Student: The target is a PEP-CTERM protein-sorting domain-containing protein from Pseudoduganella: MKLFSKLAAAAVCALAASTASADFLDSHISFHNDVIYHSFILEQSGGLTAWTDSYGLDPADPANFDPIVSLWREGVLVASNDDNDSIRPGEQGIYDAGFIAYGLTPGSYLFTISAYDNFALGTTLGAGFLRDGETPIVLANWCEPAGVCNPGEFVRLNWAVTPVPEPTTWAMLAAGLALAGAAARRRRG

The starting binder is a nanobody: EVQLLESGGGEVQPGGSLRLSCAASGFTLSRYLMSWYRQAPGKQREWVSVITKDGSIRYAESVKGRFTISRDNAKNTLYLQMSSLRAEDTAVYYCVRIDHSPPVTVPEEFEYWGQGTLVTVKP

This is the structural model for those sequences.
Amino acid sequence: MKLFSKLAAAAVCALAASTASADFLDSHISFHNDVIYHSFILEQSGGLTAWTDSYGLDPADPANFDPIVSLWREGVLVASNDDNDSIRPGEQGIYDAGFIAYGLTPGSYLFTISAYDNFALGTTLGAGFLRDGETPIVLANWCEPAGVCNPGEFVRLNWAVTPVPEPTTWAMLAAGLALAGAAARRRRG
Amino acid sequence: EVQLLESGGGEVQPGGSLRLSCAASGFTLSRYLMSWYRQAPGKQREWVSVITKDGSIRYAESVKGRFTISRDNAKNTLYLQMSSLRAEDTAVYYCVRIDHSPPVTVPEEFEYWGQGTLVTVKP
Repeated sequence: MKLFSKLAAAAVCALAASTASADFLDSHISFHNDVIYHSFILEQSGGLTAWTDSYGLDPADPANFDPIVSLWREGVLVASNDDNDSIRPGEQGIYDAGFIAYGLTPGSYLFTISAYDNFALGTTLGAGFLRDGETPIVLANWCEPAGVCNPGEFVRLNWAVTPVPEPTTWAMLAAGLALAGAAARRRRG
Repeated sequence: EVQLLESGGGEVQPGGSLRLSCAASGFTLSRYLMSWYRQAPGKQREWVSVITKDGSIRYAESVKGRFTISRDNAKNTLYLQMSSLRAEDTAVYYCVRIDHSPPVTVPEEFEYWGQGTLVTVKP
């Protein structure tokens, strides 16, 4: 009885899972030149807000590596950032990443996460990353170029999708409002 | 207005040397990740070298030991000193500014390309 009730409640929650809520990825790198890849499907046109909150709030003693986050569509850069603590003020350290991407179309998207300064070399994913081809160095034995040594391996990437109606829907909404306004004037007039 | 203007290309014999320059205007070059790319006829663009804001330098394996990237902050100019040139180095060389720092929603703002300068290494 109780097990069926829990399963039914879980199924109902799963069916409602398409609502716009924040998602996150907890992950790690082992080496200075590792790149984390995470794909997702965007179901509707809209915007995407992304941010990390894993660097640590004390810049003199950061908890984890300084992340660089990029978003890709079919191997082409959509958005990128290495330093933005303004997405969630007070929750992000000064070198956490974040951005807001607008005008996204439905389809498959890819996040990449790497440690500073392992930047993407261009606007195509195939261009690779700055530290590609280097002999891997474990983070416990590595210093970031800004002088931070032995950073933690953990990263949390958060994102939230804000769907917008299709352009045809906006056109129909605007036309409906105009017709309703015209009808209201005629009835009063 | 952001501009990148490459110069110094030309024809050279195998084993020769050239120095490419990239004059930047409209921004402070040392505040960005600056790269050289090249494109040989009929091939895809290929990354050559990069200097980061903090002065870290990397080279593609095919040019390591032969090419040297540098910058002169007083002149706001990026350089590529090429030596021991080979036929496979023949390409149009591009200066590229890359900026991942601001939250940017337009990809072309991450990457500004110069017009390129042609390097021809004679067979």

Which part of the target matters here?

Tutor: The site includes target strands Leu77 to Asn81 and Gly98 to Ala101, the loops following them, and a stretch from Asp117 to Glu134. The structures are computed, so every binding effect is a prediction rather than a measurement. Numbering is sequential along each chain, with no antibody scheme. Each variant is built on and compared with the best design so far, the reference.

Student: The starting binder has no reliable pose, so its CDR3 Ser101 has no assigned contacts. How would binding shift with Ser101→Val?

Tutor: It would likely weaken. The variant cannot be placed reliably either, so contacts offer no explanation. Ser101 stays.

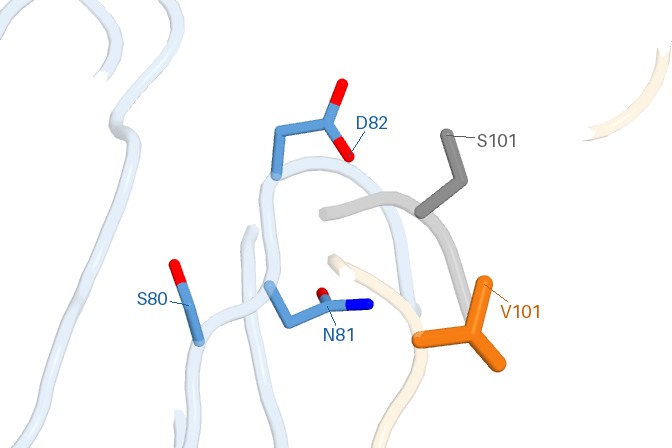
Ser101→Val near target Ser80, Asn81 and Asp82, with the old side chain gray, the new one orange and target residues blue. Only one of the repeated predictions is pictured each time, with dashes for its possible hydrogen bonds; a bond that most other predictions lack is treated as absent in the text.

Student: Binder Val106, also in CDR3, likewise has no assigned partner. Does Val106→Phe enhance affinity?

Tutor: Yes, predicted affinity is greatly enhanced, and this becomes the reference. A credible pose appears, with Phe106 against target Tyr102. The aromatic ring probably offers tyrosine a broader surface than valine can.

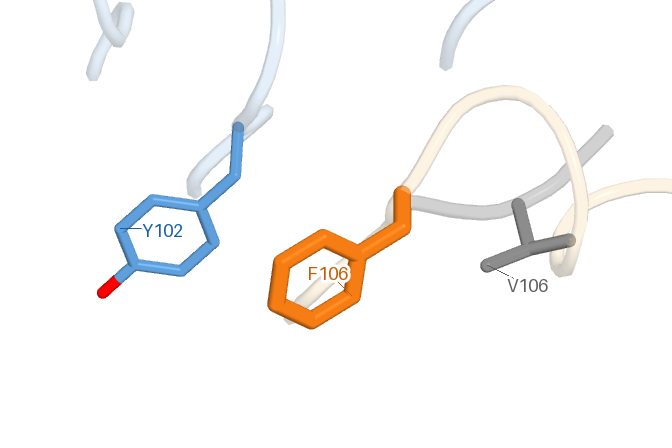
Val106→Phe beside target Tyr102.

Student: In CDR1, binder Leu33 rests against target Leu121. Is Leu33→Met predicted to strengthen or weaken binding?

Tutor: To weaken it greatly, leaving no dependable pose. Methionine's flexibility might be a cost, but there are no contacts to confirm that.

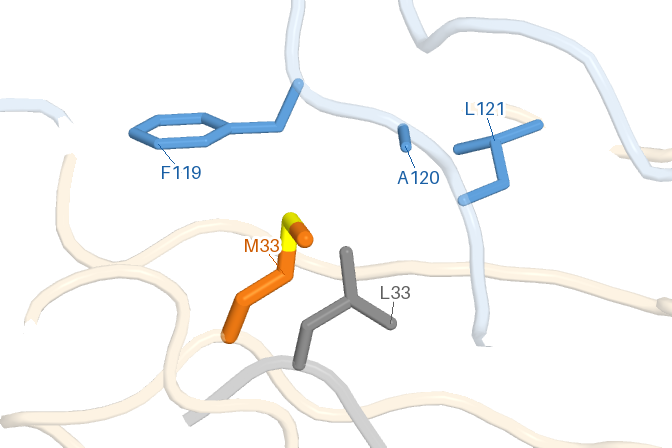
Leu33→Met near target Phe119, Ala120 and Leu121.

Student: Binder Ser56, in CDR2, just grazes target Leu130. Is Ser56→Arg a stronger binder than the reference?

Tutor: No, it is predicted to be much weaker, and its placement becomes uncertain. A long, charged side chain may be hard to accommodate beside that leucine.

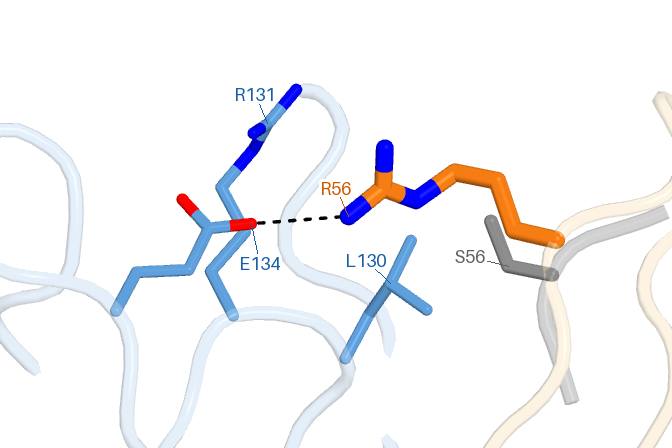
Ser56→Arg near target Leu130, Arg131 and Glu134.

Student: Binder Phe106 lies against target Tyr102. How does Phe106→Leu fare?

Tutor: Far worse in the predictions, with no settled pose. Both leucine and valine fall short here, suggesting that the ring's size or shape matters beyond hydrophobicity alone.

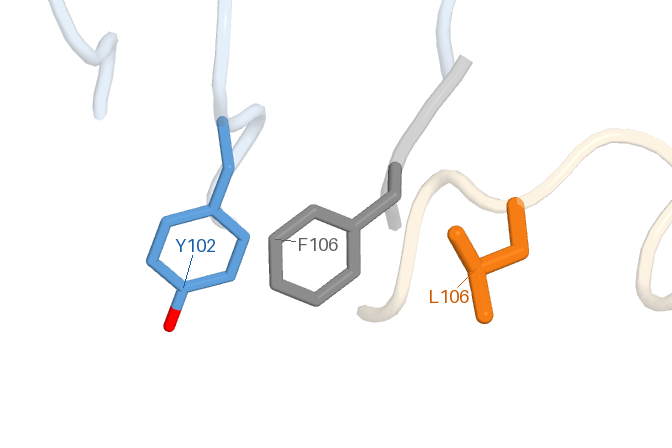
Phe106→Leu beside target Tyr102.

Student: Binder Thr105, in CDR3, makes backbone hydrogen bonds with target Ile100 and Tyr102. If I order Thr105→Val, should I expect better or worse binding?

Tutor: Expect much worse. Valine touches target Ala79 and keeps the Ile100 bond, but the Tyr102 bond goes, as does the packing of binder His100 against target Ala120. Since valine has nearly threonine's shape, the hydroxyl may help set the loop's conformation.

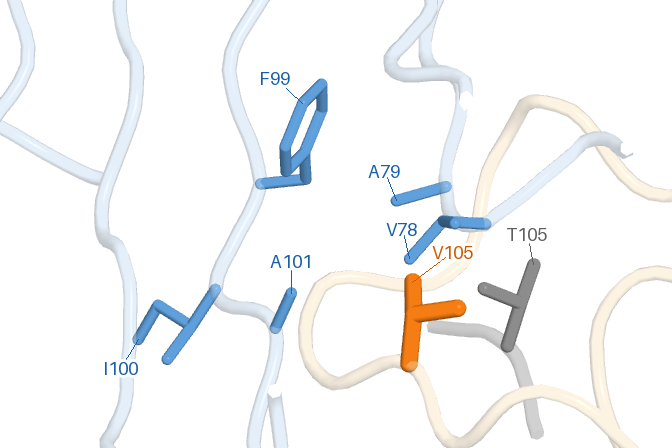
Thr105→Val near target Ala79, Ile100 and Ala101.

Student: Binder Glu111, in CDR3, contacts target Thr123. How would binding shift with Glu111→Asp?

Tutor: It would probably strengthen, making Val106→Phe/Glu111→Asp the reference. Aspartate keeps the charge on a shorter side chain and still meets Thr123, so the contacts do not explain the gain.

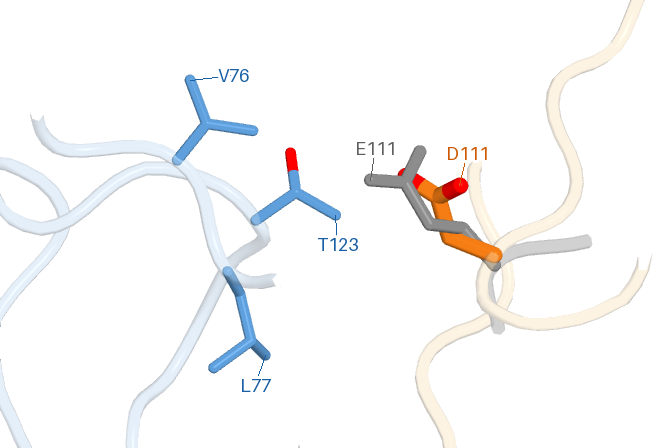
Glu111→Asp near target Val76, Leu77 and Thr123.

Student: Binder Val104, in CDR3, leans on target Tyr102. Does Val104→Met enhance affinity?

Tutor: No, predicted affinity is sharply diminished, and no trustworthy pose remains. Compact, branched valine probably fits beside the ring better than a long, flexible chain.

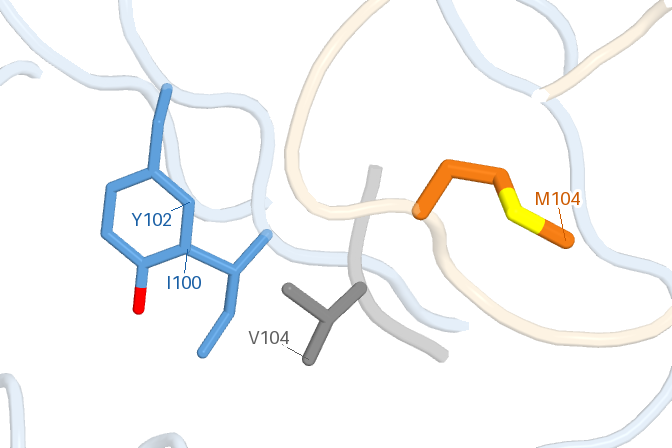
Val104→Met near target Ile100 and Tyr102.

Student: Binder Ile98, early in CDR3, covers target Gly122 and Thr123. Is Ile98→Thr predicted to strengthen or weaken binding?

Tutor: To weaken it greatly, with the pose unresolved. Glycine leaves the target's backbone accessible, and smaller, more polar threonine may cover it less well.

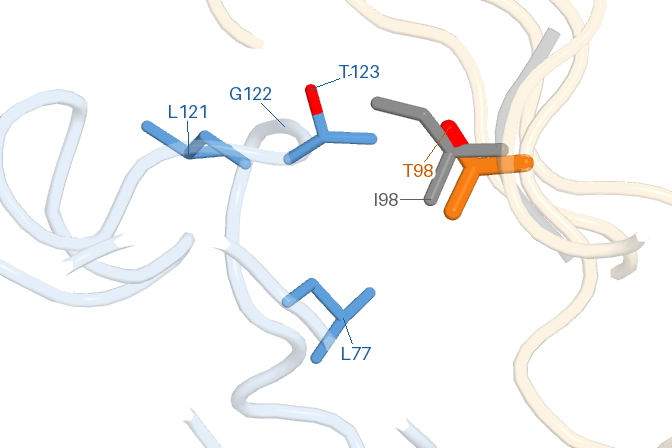
Ile98→Thr near target Leu121, Gly122 and Thr123.

Student: Binder Arg58, in CDR2, lies along target Leu121 and Leu130, hydrogen-bonds to the latter's backbone and forms a salt bridge with target Glu134. Is Arg58→Glu a stronger binder?

Tutor: No, it is modelled as much weaker. Glutamate keeps only the Leu130 packing. Binder Leu33 also loses target Leu121, although binder Ser101 gains a hydrogen bond to target Asp82. Losing arginine's reach and hydrogen-bond donors probably hurts, and repulsion from Glu134 may add to that.

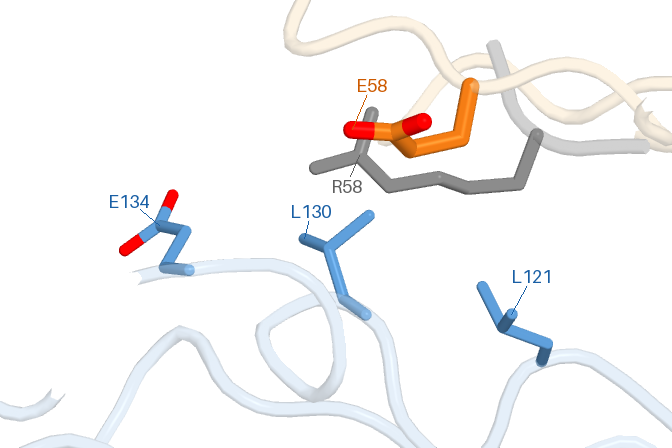
Arg58→Glu near target Leu121, Leu130 and Glu134.

Student: Back to binder Thr105, whose backbone pairs with target Ile100 and Tyr102. How does Thr105→Met fare?

Tutor: It is predicted to fare far worse, without a reliable pose. Methionine lacks both the hydroxyl and the branching that favors an extended backbone, which may undermine the pairing.

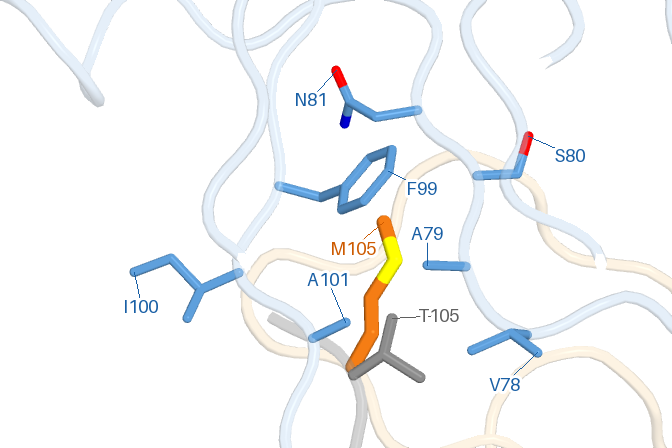
Thr105→Met near target Ala79, Phe99 and Ile100.

Student: Binder Arg58 still spans target Leu121, Leu130 and Glu134. Would ordering Arg58→Ser get me better or worse binding?

Tutor: Worse; predicted binding drops steeply. Serine only brushes Leu121, and binder Leu33 loses that residue, though binder Ser56 settles against Leu130. A neutral replacement also suffers, so charge repulsion alone is unlikely to explain this position. Arginine's own contacts seem to matter.

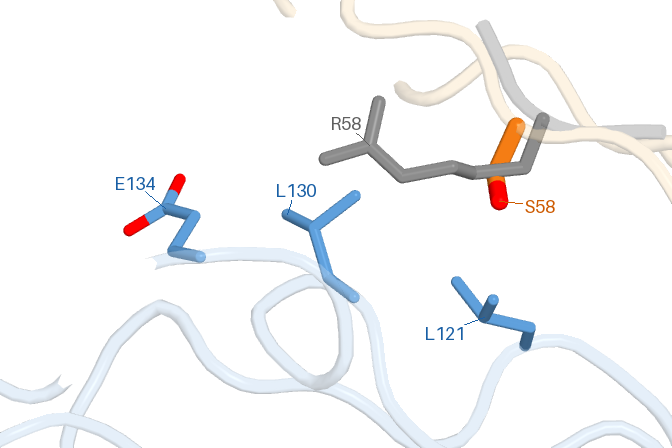
Arg58→Ser near target Leu121, Leu130 and Glu134.

Student: The backbone of binder Pro102, in CDR3, hydrogen-bonds to target Asn81. How would binding shift with Pro102→Tyr?

Tutor: It would likely weaken a great deal, and the pose becomes doubtful. Proline may hold a bend that presents the backbone to Asn81, or tyrosine may simply be too bulky.

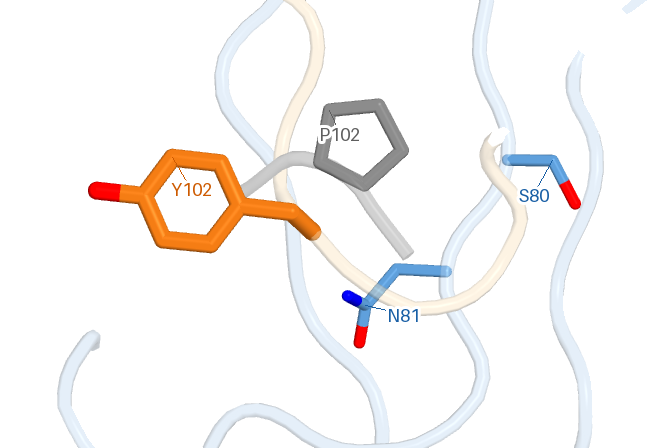
Pro102→Tyr near target Ser80 and Asn81.

Student: Binder Leu33 still touches target Leu121. On the current reference, does Leu33→Met enhance affinity?

Tutor: Yes, predicted affinity is enhanced, and the substitution joins the reference. Methionine reaches target Phe119 as well as Leu121. Binder Trp47 gains a hydrogen bond to the Leu121 backbone, while binder Trp113 loses contact with target Thr123.

The extra reach plausibly helps, but only in context: the same substitution does far worse without Glu111→Asp, the sole difference between the backgrounds. The contacts do not explain that dependence.

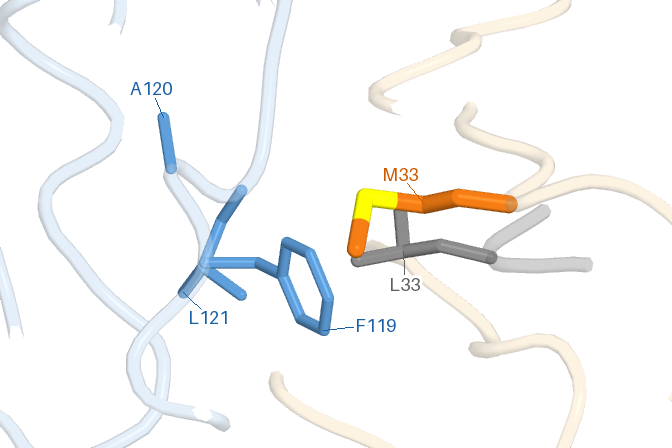
Leu33→Met near target Phe119, Ala120 and Leu121.

Student: Binder Pro107, in CDR3, sits against target Gly103. Is Pro107→Gly predicted to strengthen or weaken binding?

Tutor: To weaken it greatly. The pose moves, and glycine merely skims target Tyr102. Binder Ser101 trades its backbone bond to target Asn81 for a hydrogen bond to Asp82. Binder Pro103 loses its backbone bond with target Ile100, and binder Val104 leaves Tyr102. Proline's rigidity probably keeps these neighbors aligned.

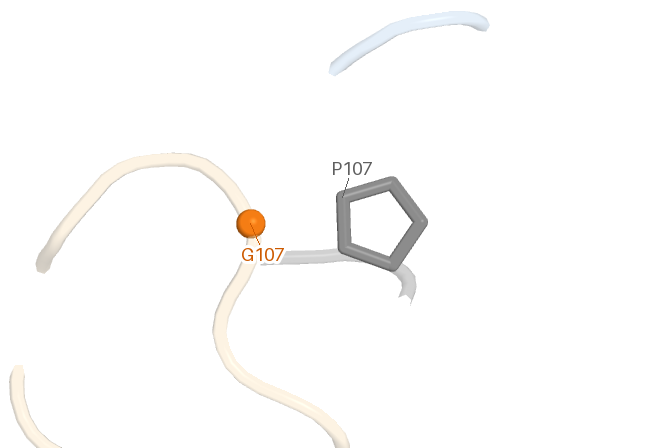
Pro107→Gly, with the old binder laid onto the new pose and no target residue close enough to draw.

Student: Binder Thr105 now touches target Ala79, besides pairing with Ile100 and Tyr102. Is Thr105→Asn a stronger binder?

Tutor: No, it is expected to be much weaker, and it has no convincing pose. Polarity alone seems insufficient. Given valine and methionine too, this position may need threonine's branching and hydroxyl together.

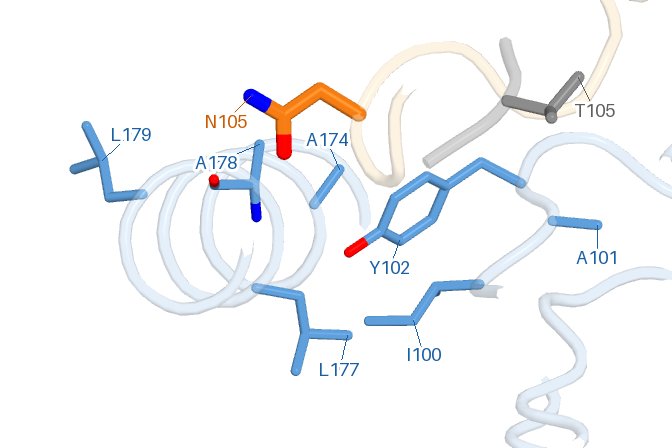
Thr105→Asn laid onto the earlier design's pose, with target residues including Ile100, Ala101 and Tyr102.

Student: Binder His100, in CDR3, nestles among target Ser80, Phe119 and Ala120. It hydrogen-bonds to Ser80 and the Ala120 backbone, and its own backbone pairs with target Asp82. How does His100→Phe fare?

Tutor: Far worse, by prediction. Phenylalanine keeps the packing and adds target Leu77, but makes none of those hydrogen bonds. The pose shifts, costing binder Tyr37 its contact with target Gly122, and binder Trp47 and Pro102 their bonds to target Leu121 and Asn81, respectively. This spot apparently needs histidine's polar nitrogens as well as a ring.

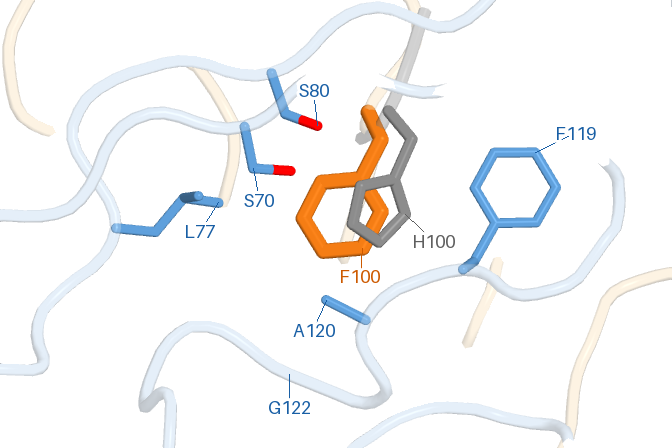
His100→Phe near target Leu77, Ser80, Phe119 and Ala120.

Student: Binder Pro103, in CDR3, pairs backbone to backbone with target Ile100. If I order Pro103→Gly, is binding likely to be better or worse?

Tutor: Likely much worse, with no well-defined pose. Glycine could make the same bond, so the probable cost is a floppier loop.

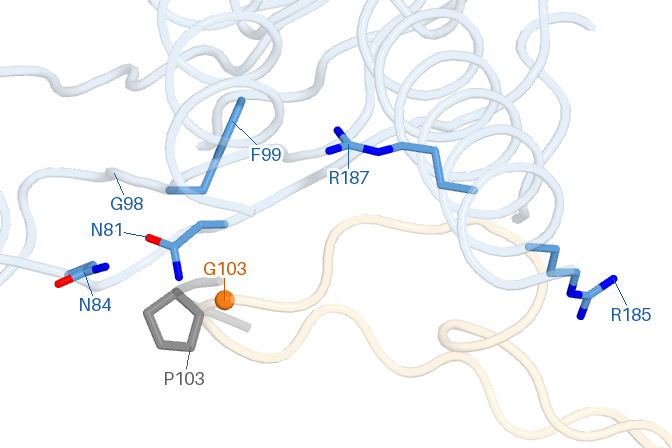
Pro103→Gly with target residues including Asn81, Asn84, Gly98 and Phe99.

Student: Which design comes out best overall?

Tutor: Leu33→Met/Val106→Phe/Glu111→Asp, which has a confidently modelled interface and is predicted to bind far better than the start. Its sequence is: EVQLLESGGGEVQPGGSLRLSCAASGFTLSRYMMSWYRQAPGKQREWVSVITKDGSIRYAESVKGRFTISRDNAKNTLYLQMSSLRAEDTAVYYCVRIDHSPPVTFPEEFDYWGQGTLVTVKP

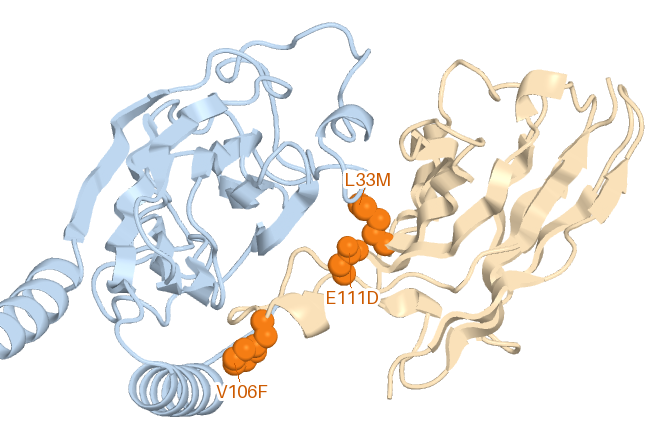
The whole final complex, with the target pale blue, the binder pale orange and side chains that differ from the start as orange spheres.

Student: So what does this target want from a binder?

Tutor: The predictions favor a firmly shaped CDR3 whose backbone hydrogen-bonds to target Asn81, Asp82, Ile100 and Tyr102. On the binder, that means a polar ring at His100, prolines at 102, 103 and 107, and threonine at 105. Compact Val104 and aromatic Phe106 meet target Tyr102, while binder Phe110 covers the target strand from Leu77 to Ser80.

They also favor enclosing the target loop around Leu121 with binder Met33, hydrophobic Ile98 and long Arg58, supported by binder Tyr37, Trp47 and Val50. In the final model, Arg58 keeps its packing and its bond to the target backbone, though not the salt bridge. Binder Asp111 is preferred over glutamate, and Met33 is favored only alongside it.

The predictions argue against loosening CDR3, removing the hydrogen-bonding groups of binder His100 or Arg58, putting a smaller polar residue at binder 98, and placing long side chains at binder 56, 104 or 105.